Interviewer: The target is a toxin from Flavobacteriaceae, possibly just one domain of it: MGNYKLSSRATVDISDIYMYGINKFGVKLSKSYVLELHQNLNLLIKHKELWRPAFYIKNGLFKYSYKSHIIFFVEDEHFVFISRILHKTMDFRSHL

The starting binder is a nanobody: EVQLAESGGGLVEPGGSLRLSCAASGRTLGGLPMGWGRQAPGKQRELVATILGTGRILYVDSVKGRFTISRDNAKNTVYLQMNSLKPEDTAVYYCNAYRVTVTSFKADSWGQGTQVTVSS

Co-folded model of the target and the binder:
Amino acid sequence: MGNYKLSSRATVDISDIYMYGINKFGVKLSKSYVLELHQNLNLLIKHKELWRPAFYIKNGLFKYSYKSHIIFFVEDEHFVFISRILHKTMDFRSHL
Amino acid sequence: EVQLAESGGGLVEPGGSLRLSCAASGRTLGGLPMGWGRQAPGKQRELVATILGTGRILYVDSVKGRFTISRDNAKNTVYLQMNSLKPEDTAVYYCNAYRVTVTSFKADSWGQGTQVTVSS
Repeated sequence: MGNYKLSSRATVDISDIYMYGINKFGVKLSKSYVLELHQNLNLLIKHKELWRPAFYIKNGLFKYSYKSHIIFFVEDEHFVFISRILHKTMDFRSHL
Repeated sequence: EVQLAESGGGLVEPGGSLRLSCAASGRTLGGLPMGWGRQAPGKQRELVATILGTGRILYVDSVKGRFTISRDNAKNTVYLQMNSLKPEDTAVYYCNAYRVTVTSFKADSWGQGTQVTVSS
């Protein structure tokens, strides 16, 4: 498992995280947070021991926590497909 | 490629109102966050108002209660209604959309901006 792909919704999620962070914390901190999030996406694809089941939401769905956000993803034969990146306070069922 | 065109600026007295428009053409923005920034002479560009992909609206404190951002998806257009304008609102106003990629944090597009001047 060497790669991940972002869903179109996950791309919007990351873009929203960036813009929210600029508004609340400024450009420097927001950029740093998103870069760390990217690094954690690379980390999770290399380490299946970090994966947690989220089958109560959808069969085959996994999650990984990074600071204030939960990364939701599924495993495909050749890659990890990032479905959503949602704030930990959100109602995940209404967004998945 | 997305192209953004700002319009609606002008000269207005303090306390007056203006409505800025940002028309998008080309590739659809697909629910990306969109917003308005402004740059006054000799200052850095600052964010003013943003509509997130979720629909959540964010303002900087200096414009809360005076400015309203909205989006018309049918027209692929974002608006900024500016009321109770003050001389410190004088700036070039720019529209943008952000697509964060694996390697990039750049705005998809910036237009030439639209000048807003508030003076007596």

Where does it sit?

Designer: On a helical face that includes target residues S15, D16, Y18, M19, Y20, N23 and H38. The binder's CDR1 and CDR2 loops meet M19, the CDR2 backbone hydrogen-bonds to D16, and CDR3 covers Y18. Numbering is sequential along each chain. Every structure and binding effect here is a prediction from modelled interfaces, not a measurement.

Interviewer: The first candidate swaps a binder lysine that has no steady target contact: K106Q.

Designer: Predicted affinity is lower, and no reliable pose emerges. The contacts don't explain why.

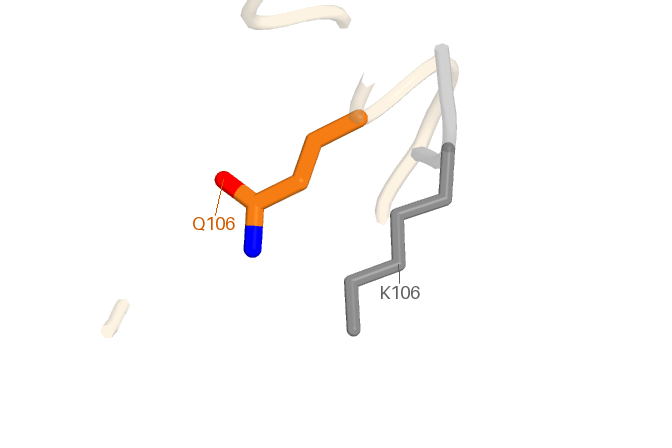
K106Q is shown with no target residue near enough to draw; close-ups use gray for old side chains, orange for new and blue for the target. In every panel, a dashed line is a polar contact in that particular model; the text follows the consensus of the predictions, so the two can differ.

Interviewer: What about G31M+L32N+Y98Q? G31 and L32 graze target V12, while Y98 lies against Y18 and M19 and hydrogen-bonds to S15 through its backbone.

Designer: That lowers predicted affinity and leaves the pose uncertain. Polar glutamine may suit Y18 and M19 poorly, but any of the swaps could be responsible.

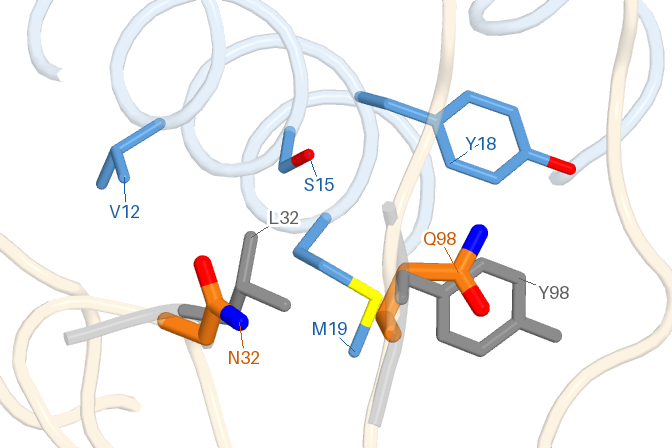
Y98Q and L32N are shown with target V12, S15, Y18 and M19.

Interviewer: Y98I+S104D replaces that same tyrosine, plus a serine with no lasting contact.

Designer: Predicted affinity is far higher, and this becomes the parent. I98 keeps Y18 and M19, though not the bond to S15, and D104 stays free. Binder T50 gains a hydrogen bond to N23, and L52 reaches M19 and Y20. A smaller hydrophobic side chain may let CDR2 settle closer, though the swaps aren't separated.

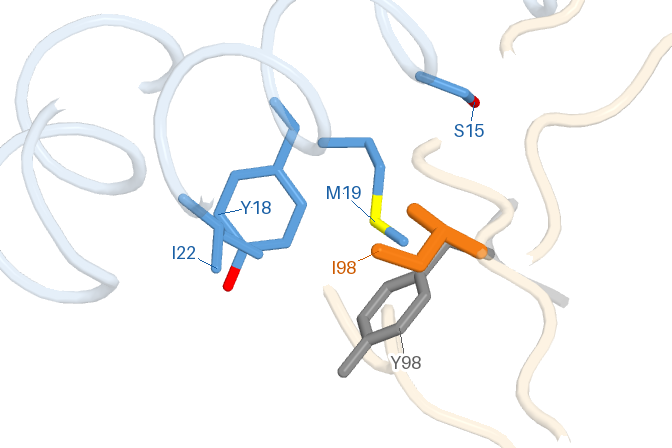
Y98I is shown with target S15, Y18, M19 and I22.

Interviewer: And G53I+L58H? The G53 backbone bonds to target D16, and L58 rests on Y20 and N23.

Designer: Far lower predicted affinity, with no convincing pose. Isoleucine could strain a turn that suits glycine, or histidine could pack less well than leucine.

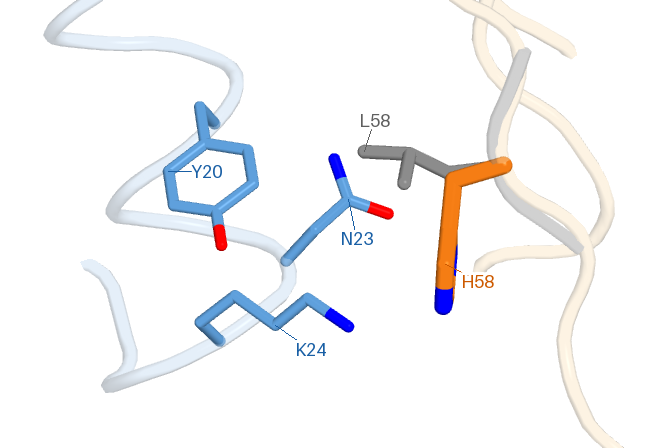
L58H is overlaid on the parent's pose, with target Y20, N23 and K24.

Interviewer: Take L29F+I98Y+F105I. L29 has no regular partner, I98 touches target Y18 and M19, and F105 touches Y18, K31 and V34.

Designer: The predicted affinity falls sharply, and the binder's placement is doubtful. Restoring tyrosine's bulk or removing phenylalanine's broad ring might each disturb the fit around Y18.

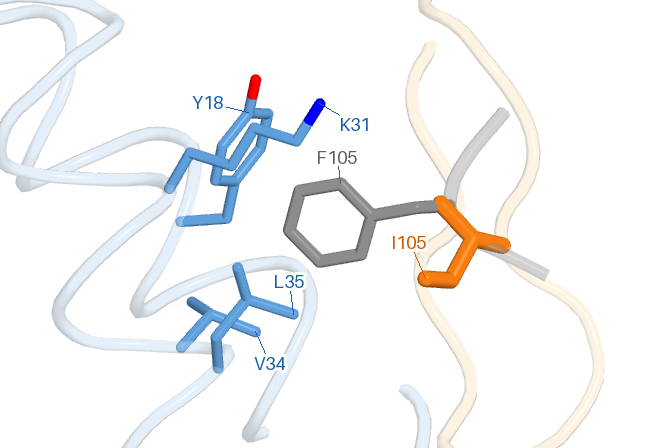
F105I is shown with target Y18, K31, V34 and L35.

Interviewer: In M34D+L52I, M34 only brushes target M19, while L52 contacts D16, M19 and Y20.

Designer: Predicted affinity is much lower, without a dependable pose. Position 34 usually points into a nanobody's core, where a charge is costly. Isoleucine's different branching may also matter.

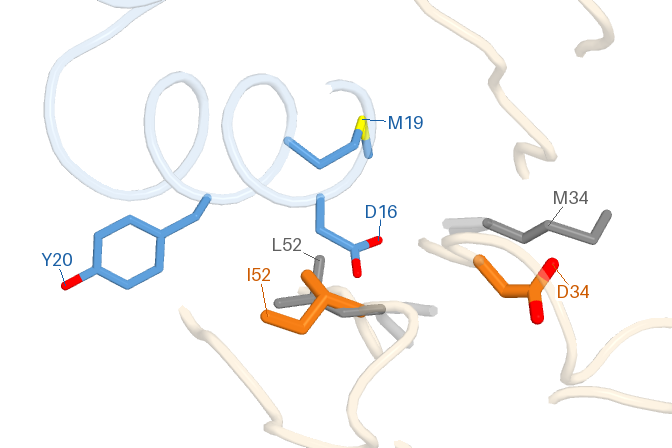
L52I and M34D are shown with target D16, M19 and Y20.

Interviewer: How does R56S+I98Y+D104S fare? R56 skims target Y20, I98 meets Y18 and M19, and D104 has no steady contact.

Designer: It comes out far lower in predicted affinity. S56 finds no partner, and Y98 holds only M19. The T50 bond to N23 disappears, as does L52's packing on M19 and Y20. Reversing the earlier pair seems to undo its gains.

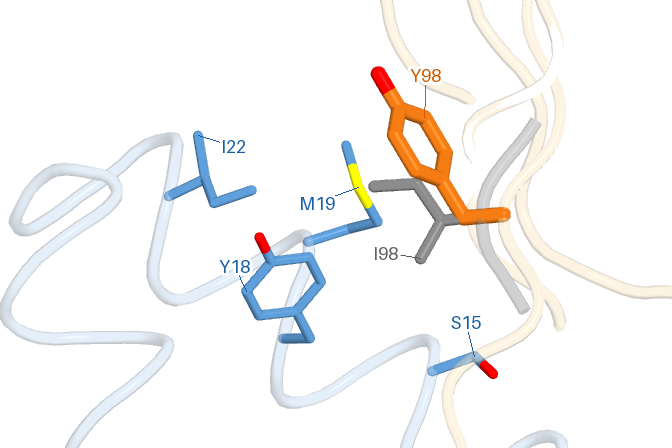
I98Y is shown with target S15, Y18, M19 and I22.

Interviewer: Then G31Y+P33S, where G31 is just within reach of target V12 and P33 sits against S15, D16 and M19.

Designer: A large drop in predicted affinity, and no trustworthy pose. Serine lacks proline's rigid, nonpolar ring, although the added tyrosine could also interfere.

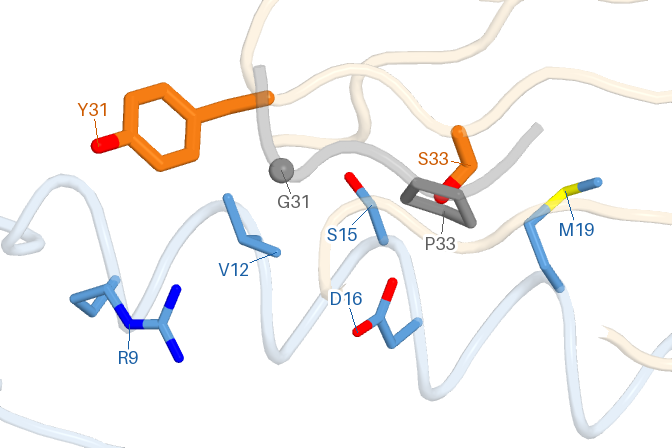
P33S and G31Y are shown with target R9, V12, S15, D16 and M19.

Interviewer: T54S removes a methyl from a residue whose backbone bonds to target D16.

Designer: Predicted affinity is higher, so the swap joins the parent. S54 keeps that bond, while binder T101 loses a backbone bond to H38. The contacts offer no clear reason for the gain.

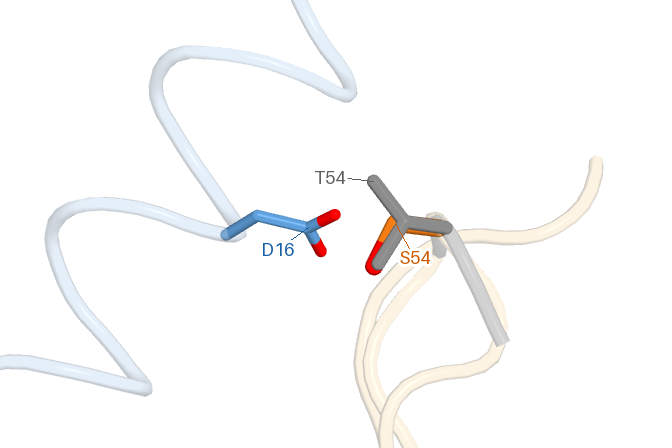
T54S is shown with target D16.

Interviewer: What of L32V+L52P? L32 lightly touches target V12 and S15, and L52 spans D16, M19 and Y20.

Designer: Affinity is predicted to be far lower, with the pose unresolved. Proline has less reach than leucine and could distort the neighbouring backbone that holds D16, but it isn't tested alone.

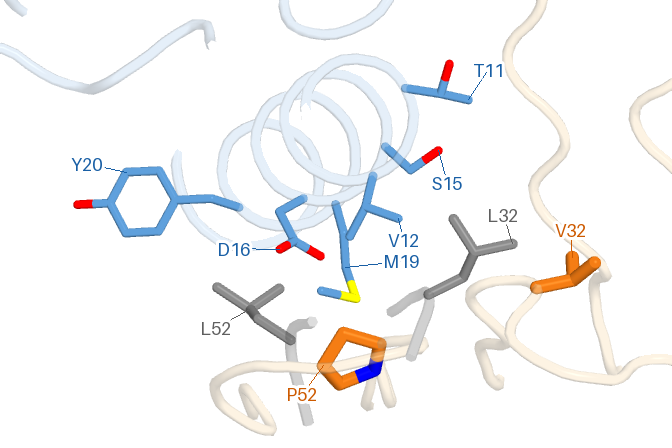
L52P and L32V are shown with target V12, S15, D16, M19 and Y20.

Interviewer: K106Q comes up on this parent, where the lysine still has no stable contact.

Designer: Predicted affinity is about the same, so the parent stays. Q106 merely grazes target K31. Its effect apparently depends on the surrounding sequence.

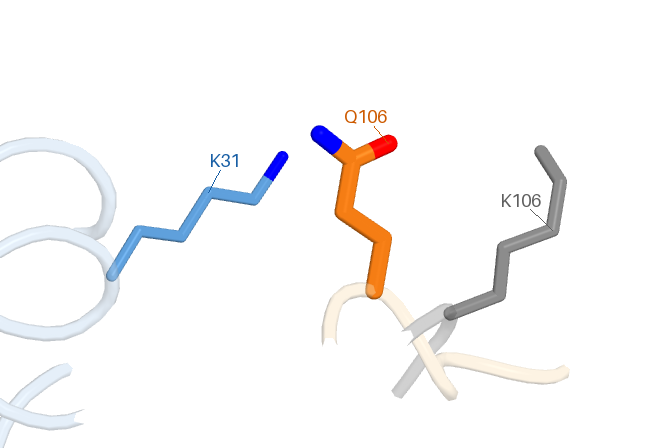
K106Q is shown with target K31.

Interviewer: And V102L, at a valine now lying against target Y4 and L6?

Designer: There is little change in predicted affinity, and the swap is left behind. L102 adds I14, H38 and L41, with a backbone bond to H38, and binder R99 meets T11. More contact needn't mean tighter predicted binding.

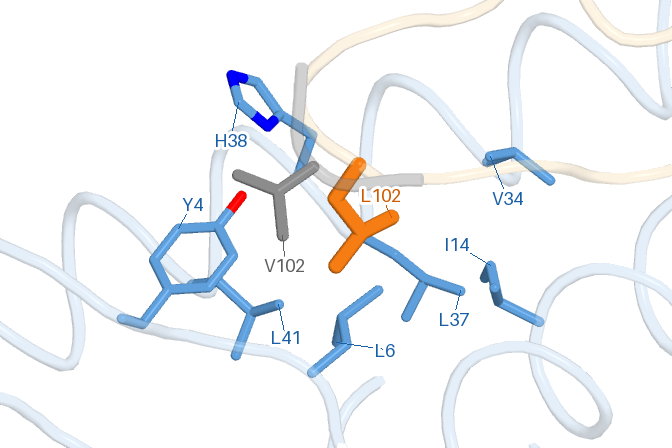
V102L is shown with target Y4, L6, I14, H38 and L41.

Interviewer: P33V changes only the proline against target S15, D16 and M19.

Designer: That alone makes predicted affinity far lower and the pose unreliable. Valine is also small and nonpolar, so proline's shape or backbone restraint probably matters.

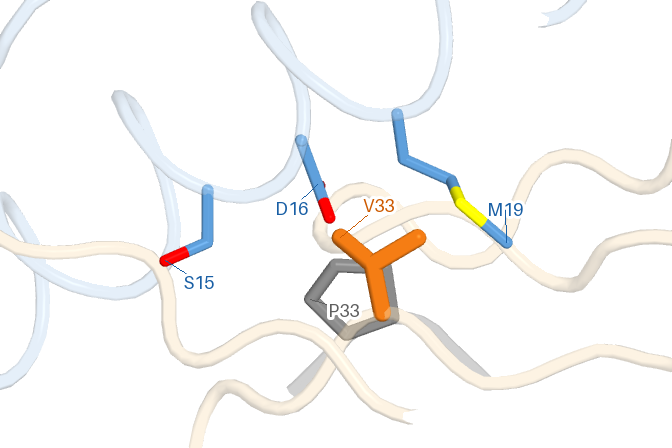
P33V is overlaid on the parent's pose, with target S15, D16 and M19.

Interviewer: Consider S54N+I98Y. The S54 backbone bonds to target D16, and I98 touches S15, Y18 and M19.

Designer: Predicted affinity drops steeply. N54 preserves the bond, but Y98 retains only M19, and binder L47 and L52 both lose M19. This resembles the earlier return to tyrosine, now with D104 present, which points toward crowding at 98.

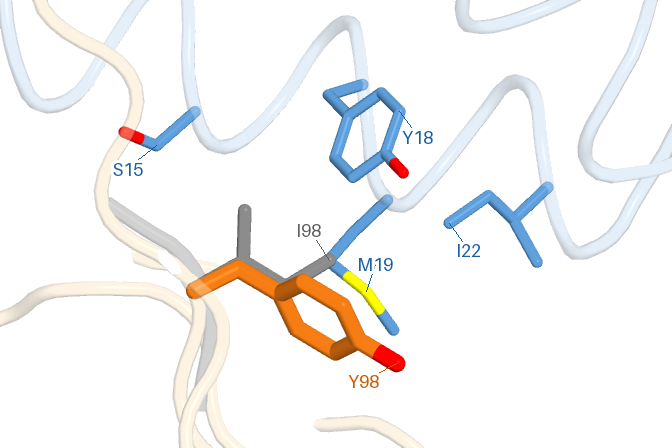
I98Y is shown with target S15, Y18, M19 and I22.

Interviewer: What happens with G30H+K106Q+D108L? G30 barely reaches target V12, K106 has no steady partner, and D108 brushes Y18.

Designer: Predicted affinity is higher, and all three enter the parent. H30 makes no steady contact. Q106 lies against I14, S15 and Y18 and hydrogen-bonds to H38, while L108 covers M19 and I22. Binder L47 gains N23, and V100 lets go of S15 and Y18. CDR3 seems to rearrange, with leucine suiting that nonpolar patch, but no swap earns sole credit.

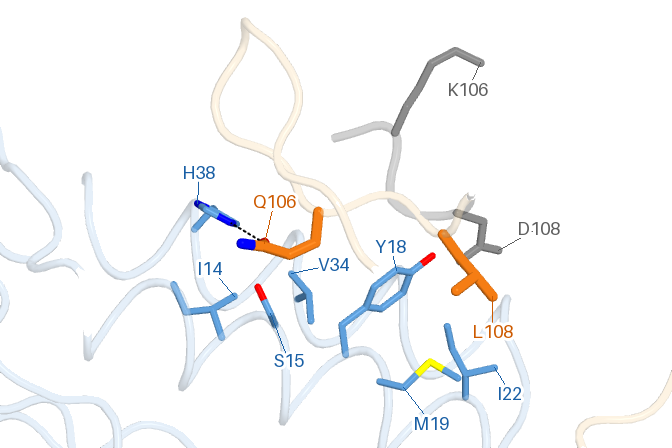
K106Q and D108L are shown with the parent overlaid on the candidate's pose, near target I14, S15, Y18, M19, I22 and H38.

Interviewer: L32G strips away a side chain resting on target V12.

Designer: Predicted affinity hardly moves, and the parent keeps leucine. G32 only skims V12, and Q106 loses S15, but binder L29 moves onto T11 and V12, perhaps compensating.

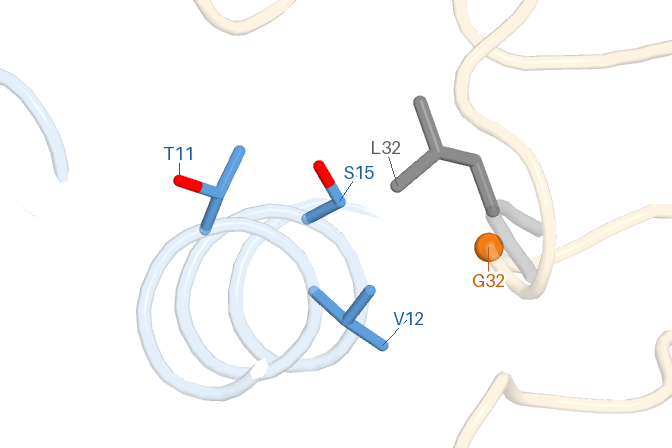
L32G is shown with target T11, V12 and S15.

Interviewer: And S54I+Q106P? S54 now bonds to target D16 through side chain as well as backbone. Q106 touches I14, S15 and Y18 and bonds to H38.

Designer: It is level with the parent in predicted affinity and isn't carried forward. I54 keeps the backbone bond, and P106 packs against I14, Y18 and V34. Binder V100 gains T11, D104 gains L6 and a backbone bond to H38, and R56 loses Y20. The new contacts may offset the lost side-chain bonds.

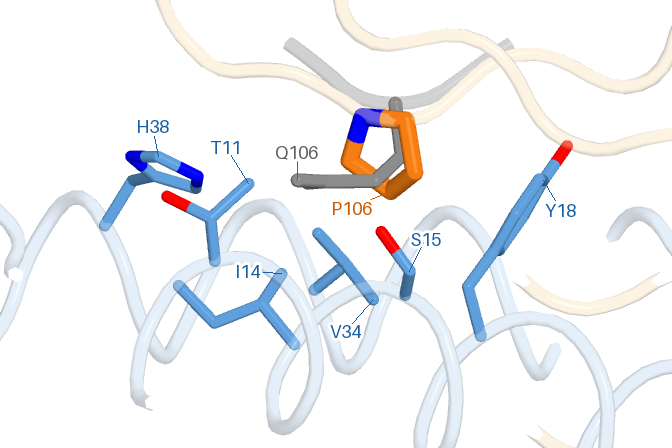
Q106P is shown with target I14, S15, Y18, V34 and H38.

Interviewer: In G31Q+L52Q+G53D, G31 grazes target V12, L52 lies on D16 and M19, and the G53 backbone bonds to D16.

Designer: Predicted affinity is far lower, and no credible pose appears. Aspartate beside D16 could be repelled, and glutamine gives M19 a less hydrophobic partner.

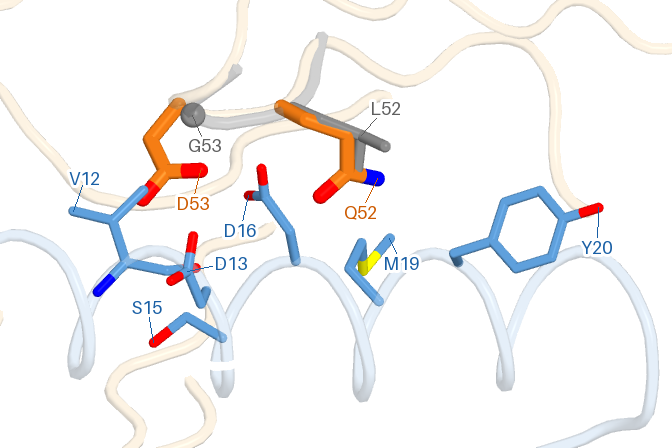
L52Q and G53D are overlaid on the parent's pose, with target V12, D16, M19 and Y20.

Interviewer: Which design is best overall?

Designer: The one carrying G30H+T54S+Y98I+S104D+K106Q+D108L, with a confidently modelled interface and far higher predicted affinity than the start: EVQLAESGGGLVEPGGSLRLSCAASGRTLHGLPMGWGRQAPGKQRELVATILGSGRILYVDSVKGRFTISRDNAKNTVYLQMNSLKPEDTAVYYCNAIRVTVTDFQALSWGQGTQVTVSS

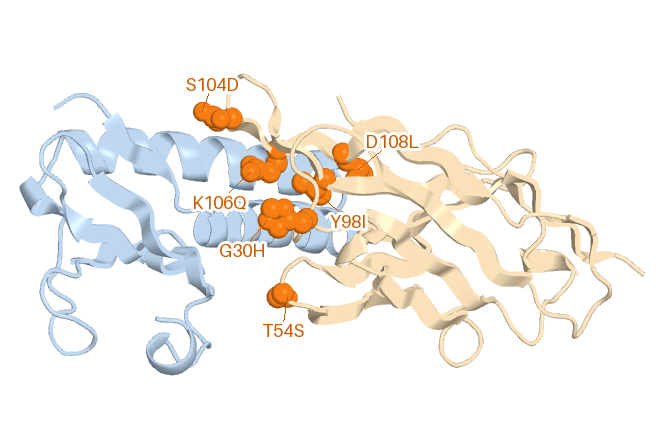
The final complex shows the target in pale blue, the binder in pale orange and the changed side chains as orange spheres.

Interviewer: What does this target want from a binder?

Designer: The predictions favor nonpolar packing around target M19, Y18 and I22, supplied by binder P33, L47, L52, I98 and L108. At the edges, they favor backbone hydrogen bonds from G53 and S54 to D16, a hydroxyl at 50 for N23, and packing from L58 on Y20 and F105 near H38. Positions 32, 54, 102 and 106 allow some variation, though serine is preferred to threonine at 54.

The clearest thing to avoid is replacing P33. Tyrosine at 98, a charge at 34 and changes to L52 or G53 also look unfavorable, though that evidence comes only from combined swaps.